Shaping a minibinder against a Mycena mixed lineage kinase domain-containing protein

We start with a 73-residue minibinder that lays two helices against a mostly helical target, a mixed lineage kinase domain-containing protein from Mycena, or possibly one domain of it.

The target sequence: MIITHRGKGASVLDYVIIAASTFRDIADSSSVPFLRTVAAVSISISTTVQSVKSNKEECTRMVSHIEELLSAIPKLYFNESDVSPTTLHNIGRFADTLQKIHTFVNAQQNTSILKQLFRQSANTALLEECNSGLRHALDVFGVFEFVKLLSSF

The starting design: DESESESSEAAKAKREKIEKKFDRYLKFLKAYIEDLKEKFGNESEPVQAYIARKEKRAAEFEKKKKEVLERMQ

Predicted structure:
């Protein structure tokens, strides 16, 4: 896929789309079918974030973390055609987190759903689940240690 | 006051473990950058900006590697 967007310079959403496309190419060359789901949901989240009406900063931050994971997972764990059962399990957990993020982001673009979640305090709980799942993924794929090392300036 | 006299062998092993983590991540990050350049090296402005962002990240990580390992000597 030639990834060209009309008009303006790069955005974090462009970065996710590029990373997801590259991740999908790797998924197509491997025997790990749920990797295509990871790429597809990541792209869907990125597209949806463009139209969120609430929590734009939080949604953008989650999308940036998704890009970091999409770019790290293939090069760290699929090098030399060697994928451990633990790695597959952790990618599955990441896919589950992506579904929760997709649900959260969709709610942020729908005023009626957002008001209902806010009244039930469910919006904050769902956001915390998303953040917890992302933190876990960043940790197990080694991205958290990389980010931590850079932020110790 | 850290116990630097605890063990020279333990300090050396910890430093080597951290160095291996940096080198492993840098190796894979650089491979990812080369793949992007091969596939998209003459593509649109967003792709070029993404490649440049990843190159900047690699350079920052190289610098941080040196700083961390120097503090552990």
């Amino acid at each position: 896929m030639i990834i060209t967007h009309r008009g303006k310079g790069a955005s974090v959403l462009d970065y996710v789309i590029i990373a997801a496309s590259t991740f999908r190419d790797i998924a197509d060359s491997s025997s790990v079918p749920f990797l295509r789901t990871v790429a597809a949901v990541s792209i869907s989240i990125s597209t949806t974030v463009q139209s969120v009406k609430s929590n734009k900063e939080e949604c953008t931050r989650m999308v940036s973390h998704i890009e970091e994971l999409l770019s790290a997972i293939p090069k760290l764990y699929f090098n030399e055609s060697d994928v451990s059962p633990t790695t597959l399990h952790n990618i599955g957990r990441f896919a589950d987190t992506l579904q929760k993020i997709h649900t959260f982001v969709n709610a942020q673009q729908n005023t009626s759903i957002l008001k209902q979640l806010f009244r039930q305090s469910a919006n904050t709980a769902l956001l915390e689940e998303c953040n917890s799942g992302l933190r876990h993924a960043l940790d197990v794929f080694g991205v958290f240690e990389f980010v931590k090392l850079l932020s110790s300036f | 006051d850290e116990s630097e006299s605890e063990s020279s062998e333990a300090a050396k092993a910890k430093r080597e473990k951290i160095e291996k983590k940096f080198d492993r991540y840098l190796k894979f990050l650089k491979a990812y950058i080369e793949d992007l350049k091969e596939k998209f090296g003459n593509e649109s402005e967003p792709v070029q900006a993404y490649i440049a962002r990843k190159e900047k990240r690699a350079a920052e990580f190289e610098k941080k590697k040196k700083e961390v390992l120097e503090r552990m000597q």

Every structure and outcome here is computed, and no effect on binding has been checked by experiment.

On the binder's first helix, F22, Y25, F28 and Y32 rest against the target, while K21 and K39 pair with target E145 and D25. The second helix runs from target D14, Y15 and I18, past the acidic E67 and E68, to a hydrophobic patch around F146 and L150. Each round edits the best design so far, which we call the reference, and is compared with it.

Round one is Y32N. This first-helix tyrosine lies against target T22, S71 and K75. Predicted binding is much weaker, and the model cannot place the binder with confidence. Asparagine probably lacks the reach and broad surface of the ring.

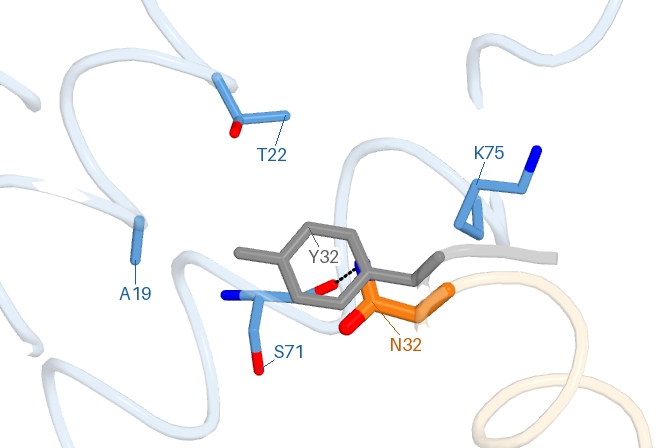
Y32N near target A19, T22, S71 and K75, with the old side chain in gray, the new one in orange and target residues in blue. These views use one predicted model apiece and draw its polar contacts as dashes; some don't hold up in repeat predictions, and the text doesn't count them.

Round two, S44K, changes a serine in the loop between the binder's helices that has no steady contact with the target. The modelled interaction gets weaker, and the pose becomes uncertain. The contacts don't explain this, though the serine may help shape the turn.

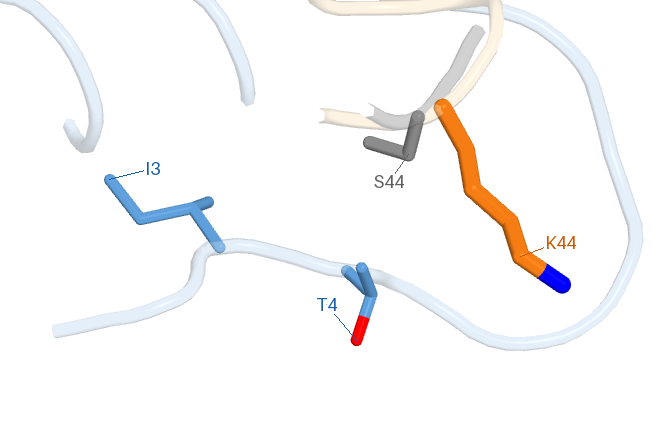
S44K, overlaid on the reference pose, near target I3 and T4.

Round three is Y50N, on the second helix. The tyrosine packs against target Y15, I18 and E67, and hydrogen-bonds to E67. This variant is predicted to bind far more weakly, with no reliable pose. Asparagine can form hydrogen bonds, but seems too short and polar to cover that surface.

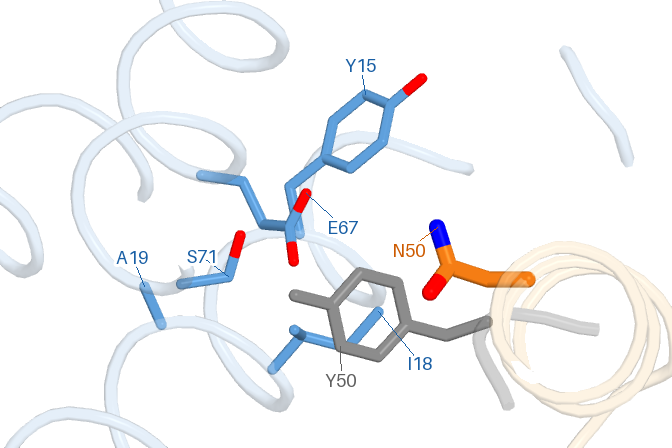
Y50N with target Y15, I18, A19, E67 and S71.

In round four, K54F replaces a lysine that forms a salt bridge with target E67 and a hydrogen bond with S71. Predicted binding is much weaker, and no dependable arrangement emerges. Phenylalanine can make neither bond, and would likely leave an acidic group beside a nonpolar ring.

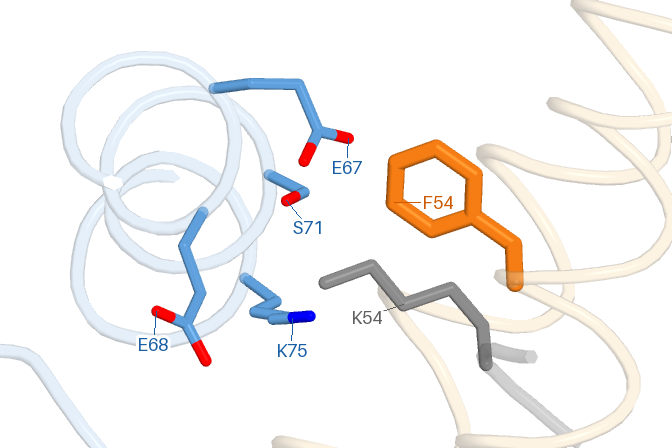
K54F with target E67, E68, S71 and K75.

Round five tries P46D. The proline, near the start of the second helix, touches target D14. The modelled interaction weakens, leaving the binder's placement in doubt. A plausible cause is repulsion between the new aspartate and the target's own.

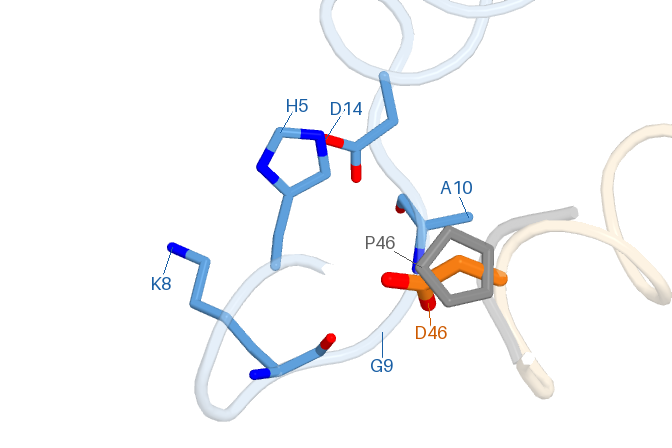
P46D, overlaid on the reference pose, near target A10 and D14.

Round six, Y50W, returns to the tyrosine that meets target Y15, I18 and E67. Predicted binding is far weaker, without a trustworthy pose. An aromatic ring alone is apparently not enough here: tryptophan is wider and lacks the hydroxyl that can reach E67.

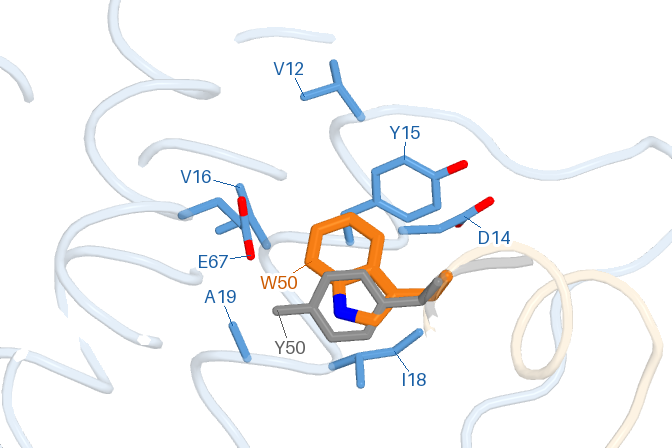
Y50W, overlaid on the reference pose, with target Y15, I18, A19 and E67.

Round seven gives that same tyrosine's place to a small, branched side chain, Y50V. The modelled interaction gets much weaker, and the pose is unresolved. Valine is hydrophobic, but probably cannot span the gap, and it offers target E67 no hydrogen bond.

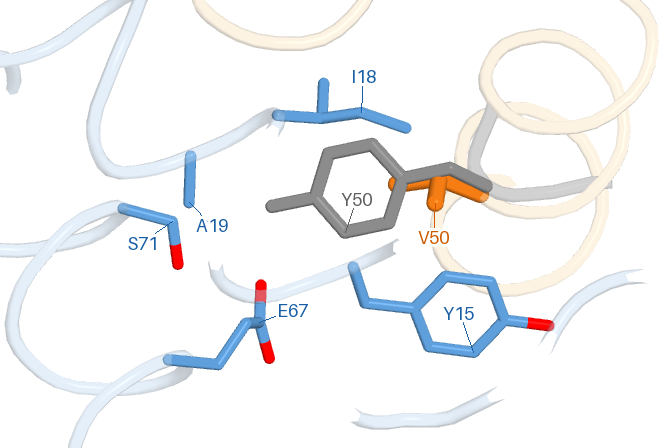
Y50V, overlaid on the reference pose, with target Y15, I18, A19 and E67.

Round eight is E60D, shortening a second-helix glutamate that only grazes target L150. Predicted binding is essentially unchanged, and the reference stays. The aspartate makes no steady contact, suggesting that the original touch contributes little.

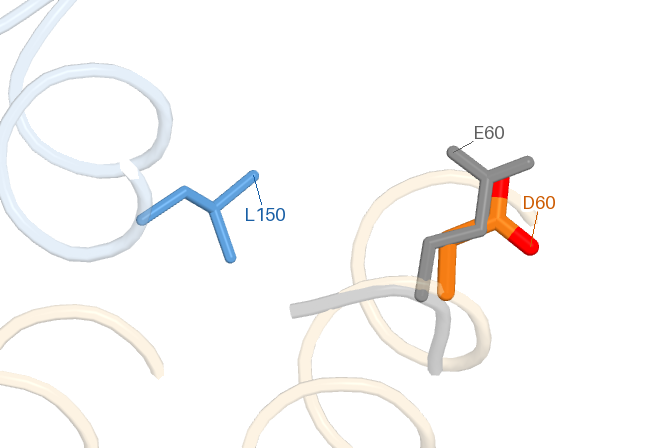
E60D beside target L150.

In round nine, R57E reverses the charge of a second-helix arginine that pairs with target E68. The design is predicted to bind more weakly, and its position is uncertain. Putting acid opposite acid would turn an attraction into a repulsion.

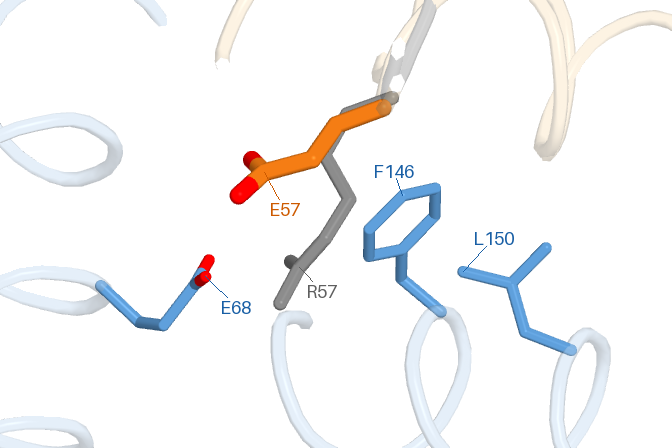
R57E, overlaid on the reference pose, with target E68, F146 and L150.

Round ten combines Y32S and E45V. The tyrosine rests on target T22, S71 and K75, while the glutamate, on the second helix, has no lasting target contact. Predicted binding is much weaker, with no convincing pose. Losing the ring is a likely cause, given Y32N, but we cannot separate the two edits.

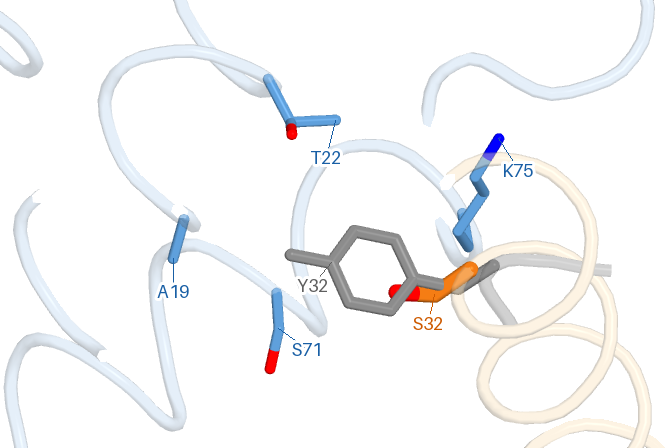
Y32S, overlaid on the reference pose, with target A19, T22, S71 and K75.

Round eleven, Y50K, puts a positive charge where the tyrosine packs on target Y15 and I18 and bonds to E67. The modelled interaction gets weaker, though less severely than with the other replacements here, and the pose is again unreliable. Lysine's length and attraction to E67 may compensate in part. Together, these variants suggest that the site needs tyrosine's particular combination of shape and hydroxyl.

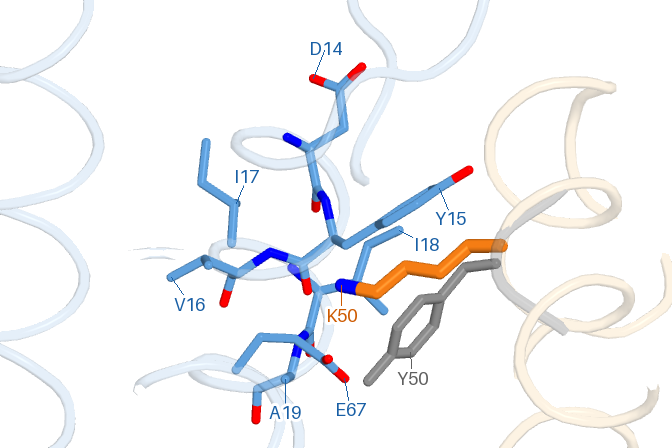
Y50K, overlaid on the reference pose, with target Y15, I18, A19 and E67.

Round twelve is P46A, at the proline touching target D14. Predicted binding stays about the same, so we still keep the starting design. Alanine preserves the contact with D14. The proline ring thus seems dispensable, which fits the idea that the earlier aspartate suffered from its charge.

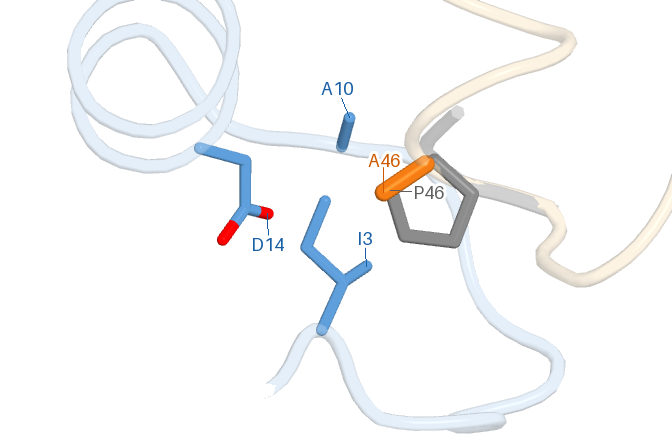
P46A with target I3, A10 and D14.

In round thirteen, R53L replaces a second-helix arginine that lies on target Y15 and forms a salt bridge with E67. Predicted binding is much stronger, and this becomes the reference. Leucine keeps the packing on Y15 and gives up the salt bridge; farther away, binder K64 stops packing on target F153. A compact hydrophobic side chain probably suits the face of Y15 better than a flexible, charged one, and E67 may already be well served by binder Y50 and K54.

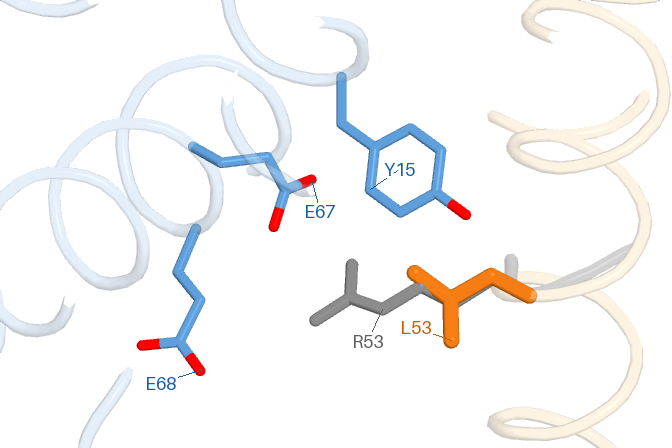
R53L with target Y15, E67 and E68.

Round fourteen adds Y32E and L36Y, both on the first helix. In the current reference, Y32 packs only on target S71, and L36 just brushes I18 and T22. The variant is predicted to bind much more weakly, and no settled pose appears. Glutamate may be a poor substitute for the ring, or the new tyrosine may crowd the interface; the pair doesn't tell us which.

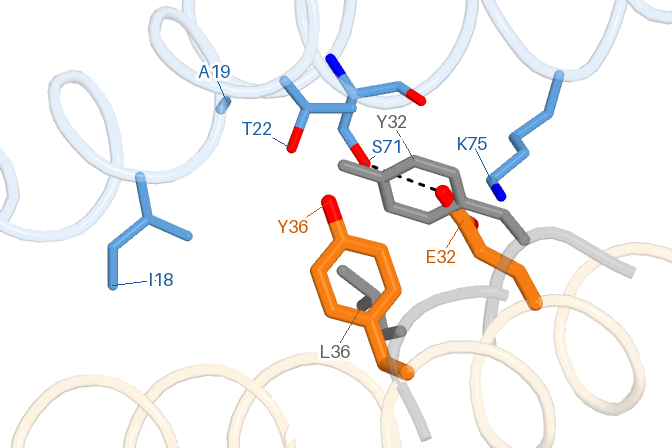
Y32E and L36Y with target I18, A19, T22, S71 and K75.

Round fifteen is Y32W, again changing the ring that rests on target S71. The modelled interaction gets stronger, and we carry the tryptophan forward alongside L53. It packs against target A19, T22, L70, S71 and P74, so its larger ring appears to fill space between two target helices that tyrosine leaves open. Binder L36 and K39 now pack on target T22, and binder A49 on Y15. Meanwhile, binder K39 loses a hydrogen bond to the backbone of target S21, and binder R71 loses its packing on F153.

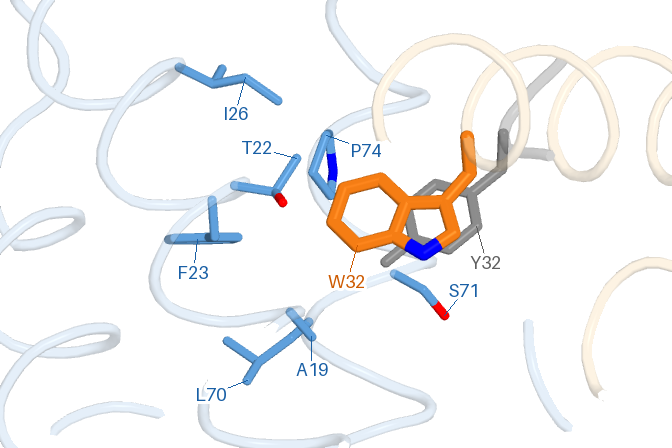
Y32W with target A19, T22, L70, S71 and P74.

Round sixteen pairs V47A with A49D on the second helix, where the valine contacts target I18 and the alanine contacts Y15. The design is predicted to bind more tightly and becomes the reference. A47 still packs on I18, while D49 only skims target A10 and Y15. Elsewhere, binder F28 gains packing on target L76, and binder K64 shifts its packing and backbone hydrogen bond from target F153 to S152. The binder may be settling a little differently, but the local contacts don't explain the gain, and neither edit can take the credit alone.

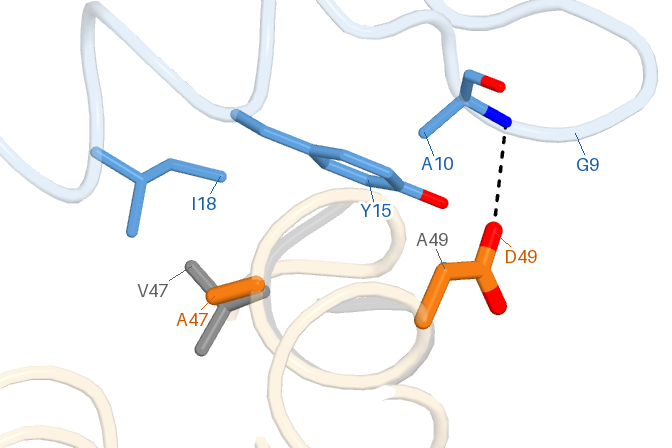
V47A and A49D with target G9, A10, Y15 and I18.

That design is the best overall. It carries Y32W, V47A, A49D and R53L, has a confidently modelled interface, and is predicted to bind much more tightly than the starting design.

Its sequence: DESESESSEAAKAKREKIEKKFDRYLKFLKAWIEDLKEKFGNESEPAQDYIALKEKRAAEFEKKKKEVLERMQ

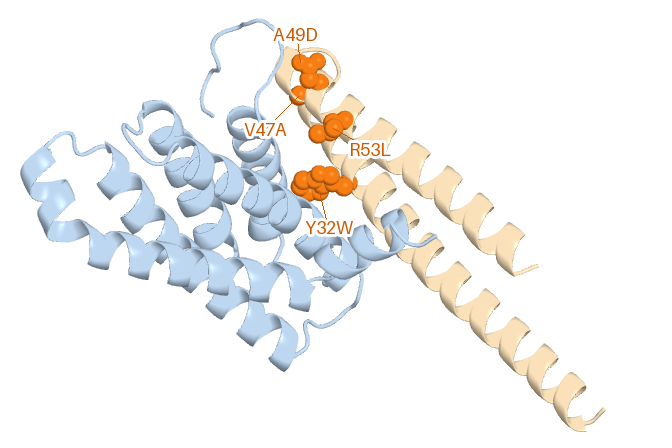
The final complex, with the target in pale blue, the binder in pale orange and the side chains that differ from the start as orange spheres.

So what does this target want? The predictions favor a large aromatic at binder position 32, with tryptophan the best tried, lying between target T22 and L70. They favor tyrosine at binder 50, covering target Y15 and I18 while bonding to E67, and hydrophobic leucine at binder 53 against Y15. Lysine is preferred at binder 54, facing target E67 and S71, and arginine at binder 57, which starts out paired with target E68 and ends up packing on F146 and L150.

Around this core, binder F22, Y25 and F61 cover the target's hydrophobic F146, L149 and L150 patch, binder F28 rests on K75 and L76, and binder K21, D35 and K39 make salt bridges, though none of these is tested by an edit. Alanine at binder 46 and aspartate at 60 are tolerated, while A47 and D49 are favored as a pair.

The predictions argue against small polar residues at binder 32, any of the tried replacements for Y50, phenylalanine at 54, lysine at loop position 44, and acids at 46 or 57, where they would face the target's own negative charges.